How does a binder grip a surface where small nonpolar patches lie among charged and polar groups? It has to cover alanine, proline and methionine while offering partners to a glutamate, an arginine and exposed backbone, which would otherwise interact with water. That is the problem at this site on a JAB1/MPN/MOV34 metalloenzyme domain-containing protein from Sphingomonadales.

The target sequence: MWVMEIEVTSAVLKRLRSEAERAAPEECCGILLGGGNSIADALPAANVAQDPRRHFEVDPQTLVDAHRAARAGGPEVAGYYHSHPMGPAFPSATDRAMASGDGRIWAIIGKDDVTFWRDGEEGFLRLSCRLRER

The starting design, a 71-residue minibinder: MSKEEVKEELKENIETLEYLIKILKERLARREAGKSSPELEFFIERYKKAIKNAIKAIIKLIKILEGLEAQ

Computed backbone of the complex, before any changes:
């Protein structure tokens, strides 16, 4: 039962845009922390893809550590983010192929926009977002 | 979708499939060289699933295109 709206803090949005700008023309990537319907923090990760200008791959150690922290009572892994410095803030064919259908949130940062998607069993579902100060 | 939009989407998915096969081959070569790890096996499985997804998308688009040409 997935809602079509999520809550995101303004601090997270600012961080995502800053990370994307700093990494361009390479894709930045990382982990979204929070719950199934909210994003309260973002954890940057190294992009270990073979061609980081066109693709992203989150550093596996960062991902493992985030899941361990969640099991230990820390913030949950709500999803992932990456940037498209040369393209639109929409899932690419590669993004769609790599999506596992696990219900996690993907944030995609384009040049002028940040979009949010639910990774559902039948594909990505566009989410609207509500800003929170905290 | 228009016929032209379907053809463009098909091209994009074929390019994705080619990329995924290239990466899977690189990861399999690492395993053959004795650099196996739980992380490497995780990625190999992930790329195999992604290739299956890309193939399914291509098959779906071909069926859509055939339907448009039959009209």
């Amino acid at each position: 039962m997935w809602v079509m709206e999520i809550e995101v803090t303004s601090a997270v949005l600012k961080r995502l845009r800053s990370e994307a700008e700093r990494a361009a023309p390479e894709e930045c990537c990382g982990i979204l922390l929070g719950g199934g319907n909210s994003i309260a923090d973002a954890l940057p990760a190294a992009n270990v893809a073979q061609d980081p200008r066109r693709h992203f791959e989150v550093d596996p150690q960062t991902l493992v550590d985030a899941h361990r922290a969640a099991r230990a009572g820390g913030p949950e892994v709500a999803g992932y983010y990456h940037s498209h410095p040369m393209g639109p803030a929409f899932p690419s064919a590669t993004d769609r192929a790599m999506a596992s259908g696990d219900g996690r949130i993907w944030a995609i940062i384009g040049k002028d926009d940040v979009t949010f998607w639910r990774d559902g069993e039948e594909g990505f579902l566009r989410l609207s977002c509500r800003l929170r100060e905290r | 979708m228009s016929k032209e939009e379907v053809k463009e989407e098909l091209k994009e998915n074929i390019e994705t499939l080619e990329y995924l096969i290239k990466i899977l081959k690189e990861r399999l070569a690492r395993r053959e060289a004795g650099k196996s790890s739980p992380e490497l096996e995780f990625f190999i499985e992930r790329y195999k699933k992604a290739i299956k997804n890309a193939i399914k998308a291509i098959i779906k688009l071909i069926k859509i295109l055939e339907g448009l040409e039959a009209q």

Every complex here is a computed model, so structures and binding outcomes alike are predictions, not measurements.

Two binder helices face the site. The first runs from target A93, T94 and R96 toward H55 and E57, while the second lies against target P60, E57, M98 and A97. Replacements are always in the binder, and each variant is built on and compared with the running best, initially the starting design.

Binder Y19, in the first helix, rests against target H55 and T94. What does Y19→P do?

Prediction: The variant is far less likely to bind, by the model, and no reliable placement emerges. Proline removes the aromatic ring and lacks the backbone NH that a helix uses for hydrogen bonding, so it probably disturbs the helix as well as the contact.

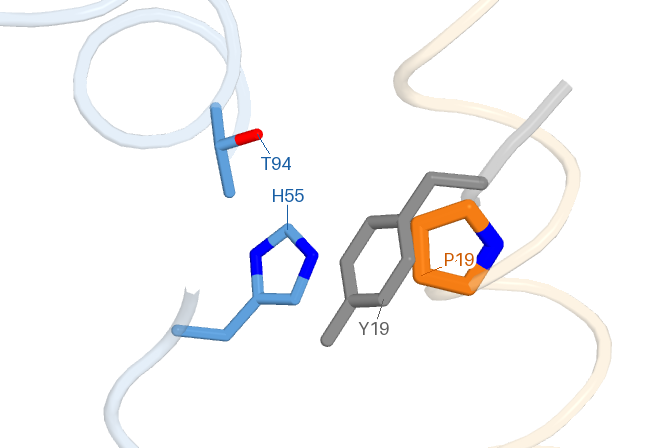
Y19→P near target H55 and T94, with the old side chain gray, the new one orange and target residues blue. Here and below, any dashes link polar atoms that lie close in one sampled model; some don't hold up in repeat predictions, and the text doesn't count them.

What about Y19→I/E26→K/A50→Y/A54→K? Besides the contacts of Y19, binder A50 sits against target A97 and M98, while E26 grazes target Q50 and A54 grazes target A97.

Prediction: The modelled interaction gets much weaker, and the binder sits differently. I19 now meets target V64, H67, R68 and R71, and Y50 meets target P60. K26 pairs with target D102 but lies near the like-charged R104, and K54 has no steady partner. Tyrosine may be too large for the alanine's space, though its effect is not isolated.

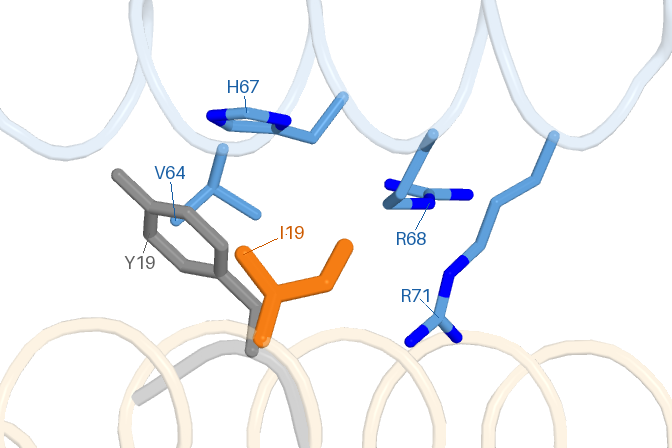
Y19→I with target V64, H67, R68 and R71, the old binder laid onto the new pose.

Binder L20, in the first helix, only brushes target A97 and M98. How does L20→F fare?

Prediction: Predicted affinity is much lower. The ring reaches target T94, A97 and M98, but its neighbors pay: binder T16 loses its hydrogen bond to the target T94 backbone, Y19 leaves T94, and A50 leaves target A97. The extra bulk seems to wedge the surfaces apart.

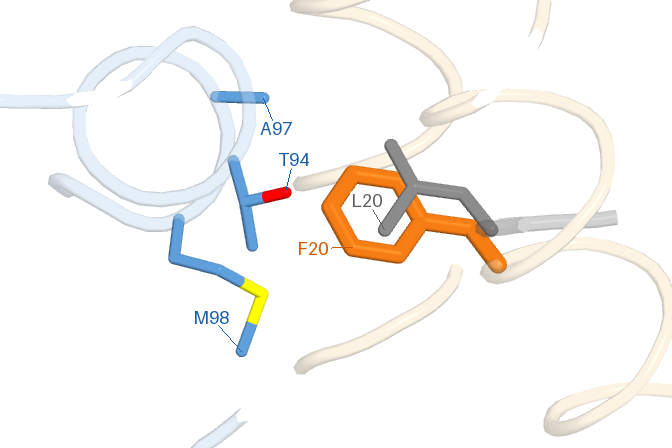
L20→F beside target T94, A97 and M98.

Binder F43, in the second helix, covers target E57 and P60, whereas L20, E26 and A54 make only glancing contact. What follows from L20→F/E26→Q/F43→S/A54→R?

Prediction: This variant is predicted to bind far worse, with no dependable arrangement on the target. F20 is already costly alone, and serine at 43 plausibly adds to the cost by giving up nonpolar surface.

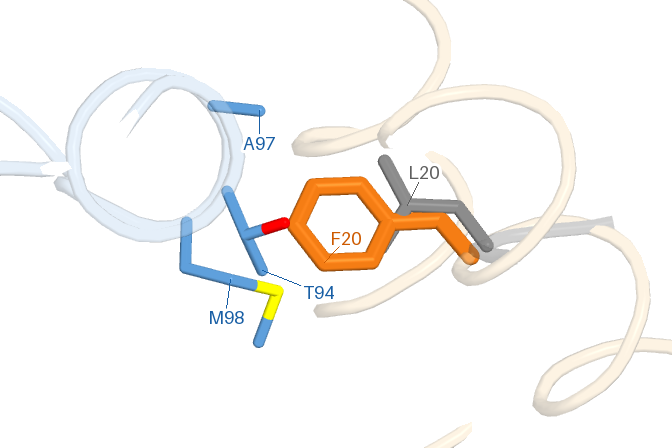
L20→F with target T94, A97 and M98, the variant laid onto the earlier design's pose.

How does I23→V/E26→Q/F43→Q/R46→L compare? Binder I23 and E26 skim target Q50, F43 lies on target E57 and P60, and R46 just reaches target M98.

Prediction: The modelled interaction gets weaker. Q26 hydrogen-bonds to target Q50, Q43 does so to target E57, and L46 settles against target M98, but V23 has no lasting contact and position 43 leaves target P60. New hydrogen bonds must compete with water, and here they may not repay the lost packing.

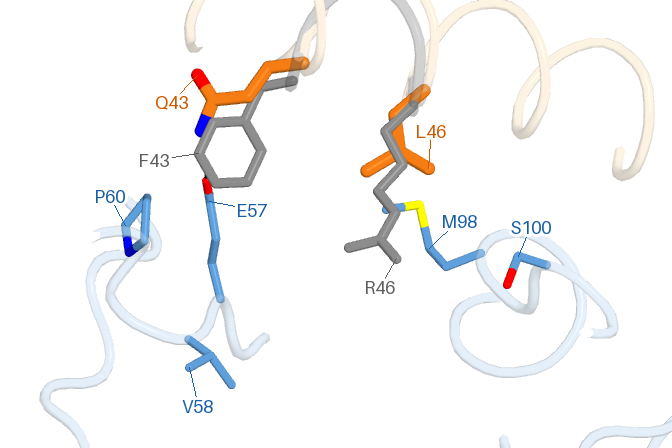
F43→Q/R46→L among target E57, V58, P60, M98 and S100.

Binder Y19 lies against target H55 and T94, F43 against target E57 and P60, and A54 at the edge of target A97. What happens with Y19→F/F43→L/A54→T?

Prediction: Binding becomes much less likely in the model, which cannot place the binder with confidence. A lost hydroxyl, a lost ring and a β-branched residue in a helix could each contribute.

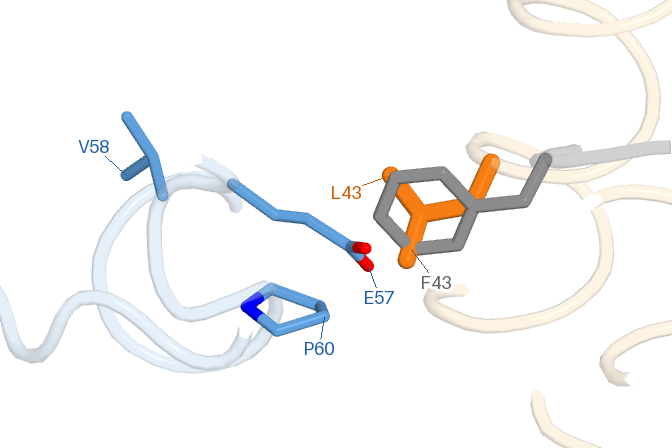
F43→L beside target E57, V58 and P60.

Binder T16 nestles against target A93 and T94, hydrogen-bonding to both the side chain and backbone of T94. Binder E39 touches target P60, and K3 has no regular partner. What does K3→I/T16→S/E39→A bring?

Prediction: Predicted affinity is higher, and this variant becomes the running best. S16 keeps the threonine's contacts, A39 still meets target P60, I3 stays off the interface, and binder L20 now packs against target M98. Smaller side chains may allow closer seating, and alanine may suit proline better than a charge does, but no single replacement can take the credit.

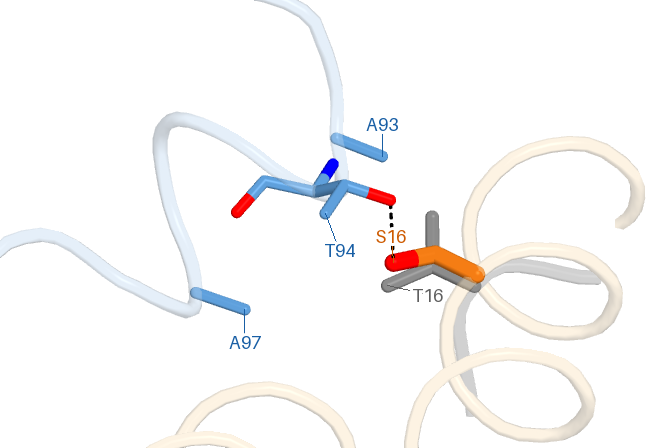
T16→S beside target A93, T94 and A97.

In this running best, binder S16 holds target T94, F43 covers target E57 and P60, and L20 and R46 lean on target M98, with R46 also bonding to its backbone. What of S16→N/L20→Q/F43→L/R46→K?

Prediction: The set is predicted to destabilize the complex greatly, leaving no trustworthy pose. Asparagine may not reproduce serine's hydrogen-bond geometry, and glutamine would put a polar amide against methionine.

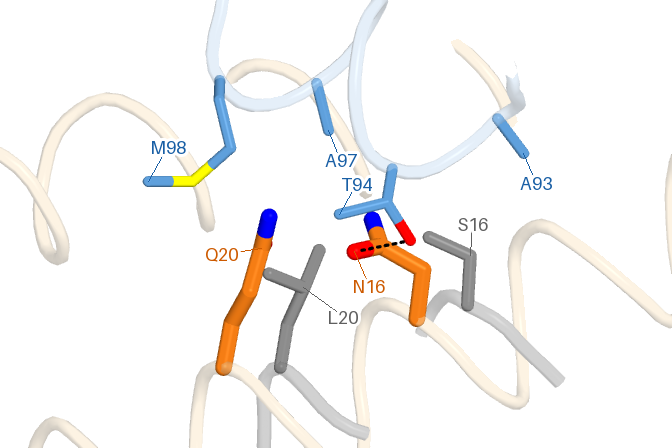
S16→N/L20→Q near target A93, T94, A97 and M98.

Binder E12 grazes target A93, Y19 spans target H55 and T94, and K49 makes no consistent contact. Where does E12→G/Y19→H/K49→E lead?

Prediction: The variant is predicted to bind much worse. H19 hydrogen-bonds to target H55 but leaves T94, and binder L20 slips off target M98. G12 still grazes target A93, and E49 has no partner. The smaller ring may cover too little, and glycine may loosen the helix.

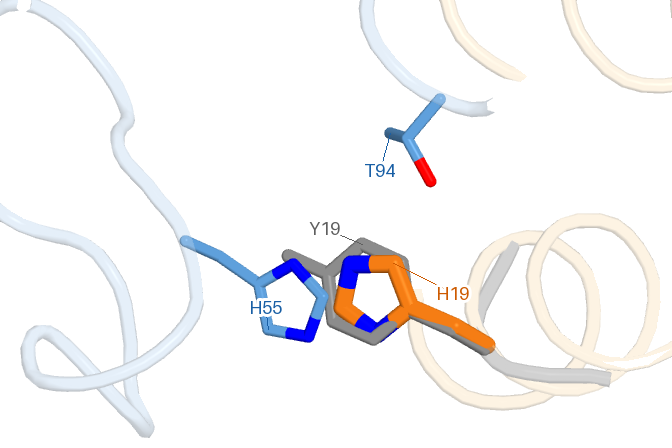
Y19→H beside target H55 and T94.

What should we expect of E12→I/S16→L/I23→V/N53→I? Binder E12 borders target A93, S16 bonds to target T94, I23 rests on target Q50, and N53 hydrogen-bonds to the backbone of target A97.

Prediction: Computed affinity is far lower, and the binder finds no convincing position. Leucine and isoleucine side chains cannot form hydrogen bonds, so losing the polar anchors at 16 and 53 is a reasonable suspicion.

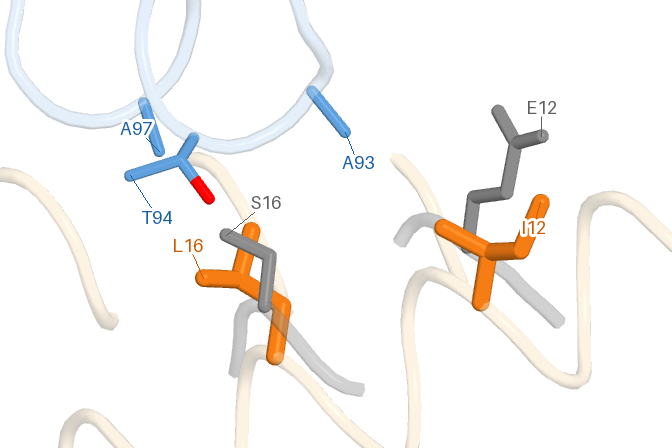
S16→L/E12→I near target A93, T94 and A97.

Binder S16 sits at target A93 and T94, A39 and F43 share target P60, and binder I55 has no steady target contact. How does the model respond to S16→E/A39→W/F43→L/I55→K?

Prediction: It makes binding far less likely and gives no reliable complex. Glutamate and tryptophan may crowd places that small residues occupy, though the replacements cannot be separated.

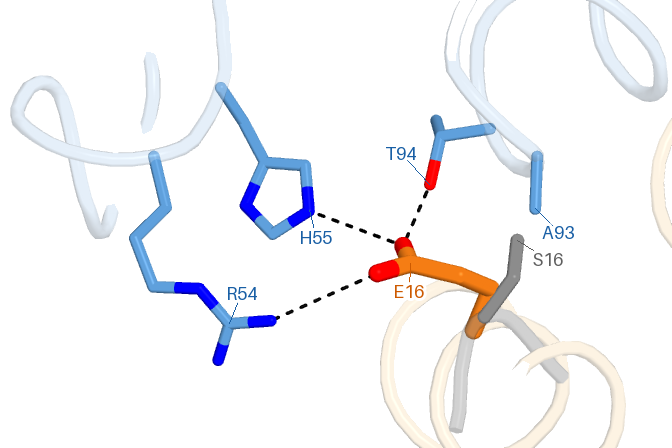
S16→E with target R54, H55, A93 and T94.

What comes of Y19→R/R30→K/F43→L/R46→Q? This exchanges the rings over target H55 and T94 and over target E57 and P60, the arginine bonded to target M98, and the unengaged binder R30.

Prediction: Predicted affinity is about the same, so the running best stays. R19 hydrogen-bonds to target T94, though near the positive target R54. L43 keeps the ring's partners, K30 brushes target Q50, and Q46 and L20 ease off target M98. Elsewhere binder I23 gains target H55, E26 gains target Q50, and R27 bonds to the target V48 backbone. These gains may offset the losses; evidently neither ring is indispensable in every setting.

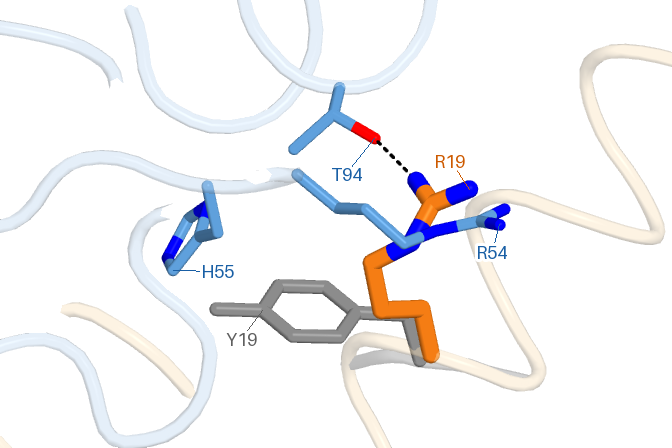
Y19→R beside target R54, H55 and T94.

Binder I23, in the first helix, rests on Q50 in a target loop. What is the effect of I23→Y alone?

Prediction: The modelled interaction gets far weaker. Y23 still rests on target Q50, so the contacts do not explain the drop. The position may have little room for a large ring.

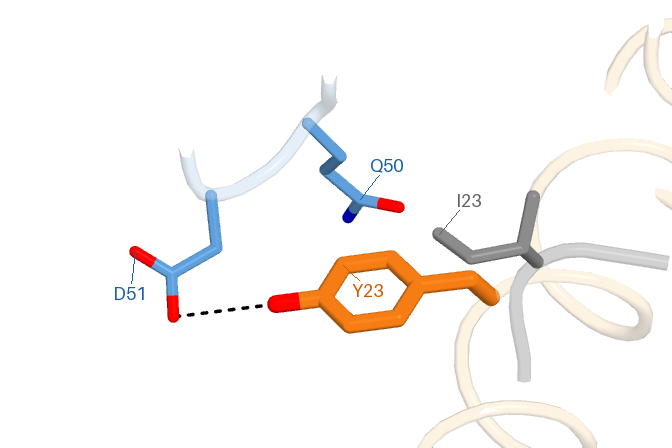
I23→Y near target Q50 and D51.

And E12→D/I23→Y/F43→L, where the old residues respectively skim target A93, touch target Q50, and cover target E57 and P60?

Prediction: This combination is expected to bind far worse, and its placement is uncertain. Y23 is costly enough alone that nothing firm follows about the other replacements.

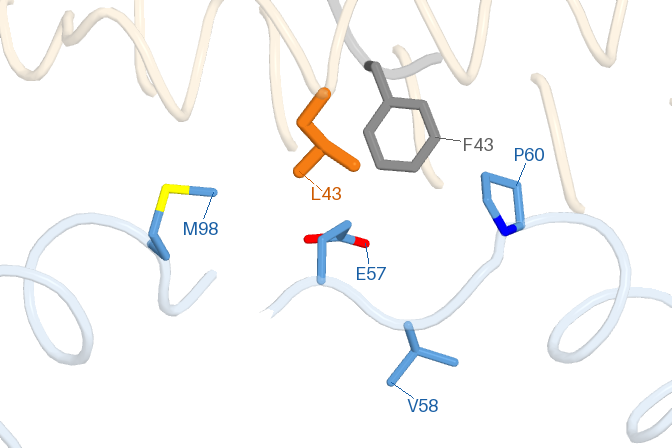
F43→L among target E57, V58, P60 and M98.

Binder E12 lies at the fringe of target A93, and K22 at the fringe of target Q50, which I23 contacts more fully. How does E12→Y/K22→L/I23→T turn out?

Prediction: Modelled affinity is much lower. Y12 and T23 keep their predecessors' contacts, L22 has no steady one, and binder E26 gains target Q50 while R46 loses its packing against target M98. That distant loss suggests a shift in seating, but the cause is unclear.

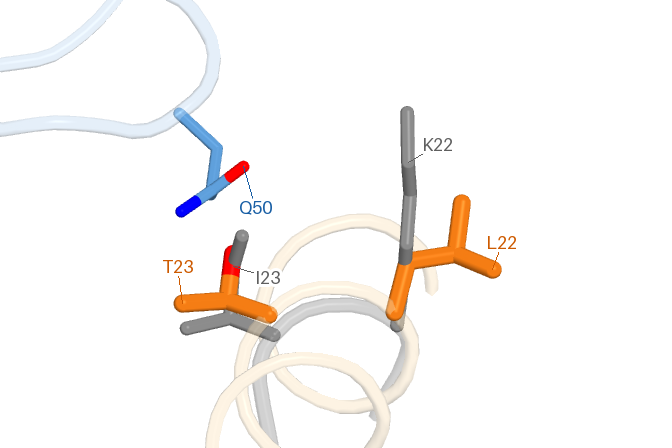
I23→T/K22→L beside target Q50.

Binder R46, in the second helix, lies along target M98 and hydrogen-bonds to its backbone. What does R46→Q do by itself?

Prediction: The modelled interaction is essentially unchanged, and the replacement is not carried forward. Q46 hardly reaches target M98, and binder L20 loses its packing there. Meanwhile binder E12 packs against target A93, bonds to its backbone and forms a salt bridge with target R96, which may compensate.

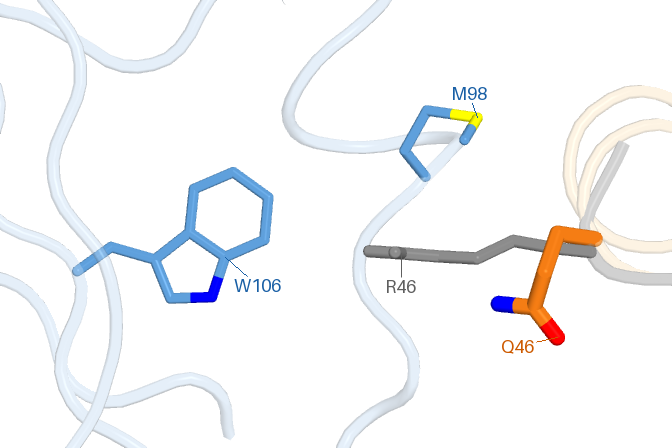
R46→Q near target M98 and W106.

In the running best, binder E12 makes only slight contact with target A93. What happens with E12→Y alone?

Prediction: The variant is much less likely to bind, by the model, and has no well-defined pose. So slight a contact does not explain this. Perhaps the negative charge helps near target R96, which would fit the poor showing of the uncharged replacements here; aspartate keeps the charge but appears only alongside Y23.

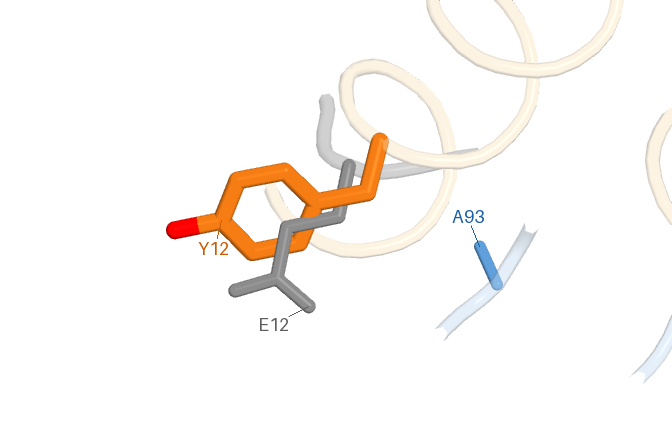
E12→Y beside target A93.

Binder R27, in the first helix, forms a salt bridge with target E57. What difference does R27→K make?

Prediction: The replacement is predicted to stabilize the complex and joins the running best. K27 keeps the same salt bridge, so the contacts offer no explanation. Lysine's more compact charged group may simply fit better.

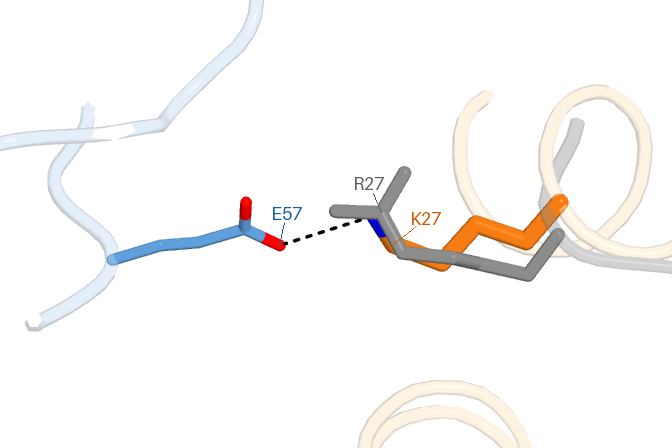
R27→K beside target E57.

Binder I23 now only skims target Q50 and E57, and F43 covers target E57 and P60. Neither S36, in the binder's loop, nor F42 steadily touches the target. What about I23→V/S36→G/F42→M/F43→Y?

Prediction: This variant is predicted to bind better and becomes the running best. Y43 keeps the ring's packing and adds a hydrogen bond to the backbone of target V58. V23 brushes target Q50, M42 brushes target L63, G36 stays clear, and binder R46 loses its bond to the target M98 backbone. Adding a hydrogen bond without surrendering packing is an appealing explanation, but Y43 is never tested alone.

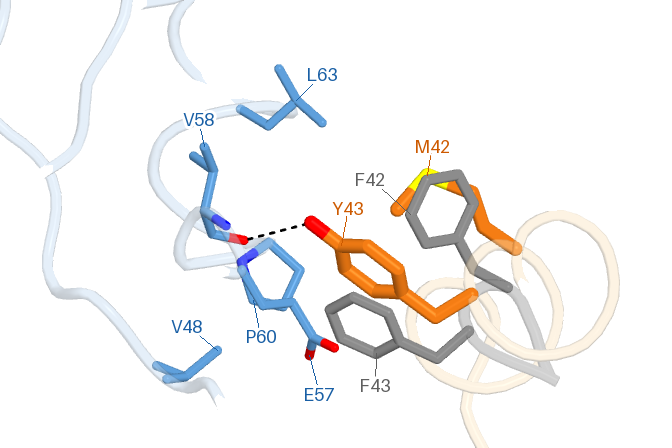
F43→Y/F42→M among target V48, E57, V58, P60 and L63.

That variant is the overall best. It carries K3→I/T16→S/I23→V/R27→K/S36→G/E39→A/F42→M/F43→Y and is predicted to bind far better than the start, with a confidently modelled interface.

Its sequence: MSIEEVKEELKENIESLEYLIKVLKEKLARREAGKGSPALEMYIERYKKAIKNAIKAIIKLIKILEGLEAQ

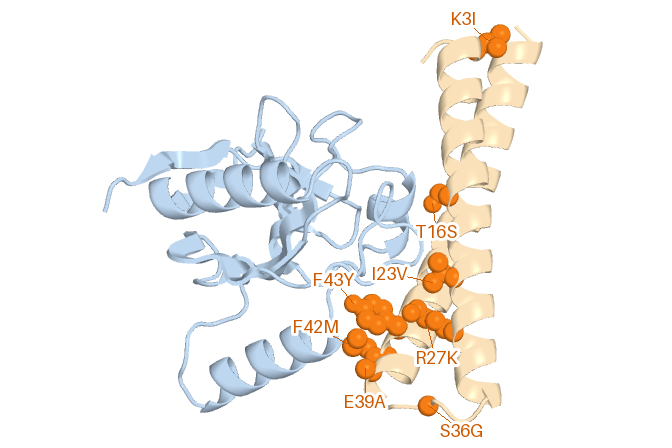
The whole final complex, target pale blue and binder pale orange, with side chains that differ from the start as orange spheres.

What, then, does this target want from a binder? On the first helix, the predictions favor complementary charges at either end of the interface: E9 for target R96, and lysine over arginine at 27 for target E57. Between them, a small hydroxyl side chain at 16 bonds to target T94, Y19 covers target H55 and T94, and L20 fits against target M98. Glutamate at 12 and a modest aliphatic residue at 23 are worth keeping despite their light contacts.

On the second helix, the favored design puts A39 against target P60 and uses tyrosines that both pack and hydrogen-bond, Y43 bonding to the target V58 backbone and Y47 to target E57. Small A50 lies against target A97 and M98, and N53 bonds to the A97 backbone, while position 46 accepts arginine or glutamine. Binder E9 and Y47 are never varied, so their roles rest on modelled contacts alone.

The predictions argue most directly against proline at 19 and the aromatic replacements tried at 12, 20 and 23. Less certainly, because the replacements come in groups, they disfavor larger residues at 16 or 50 and serine or glutamine at 43. In these models, a new contact is worth little if it costs the close fit around it.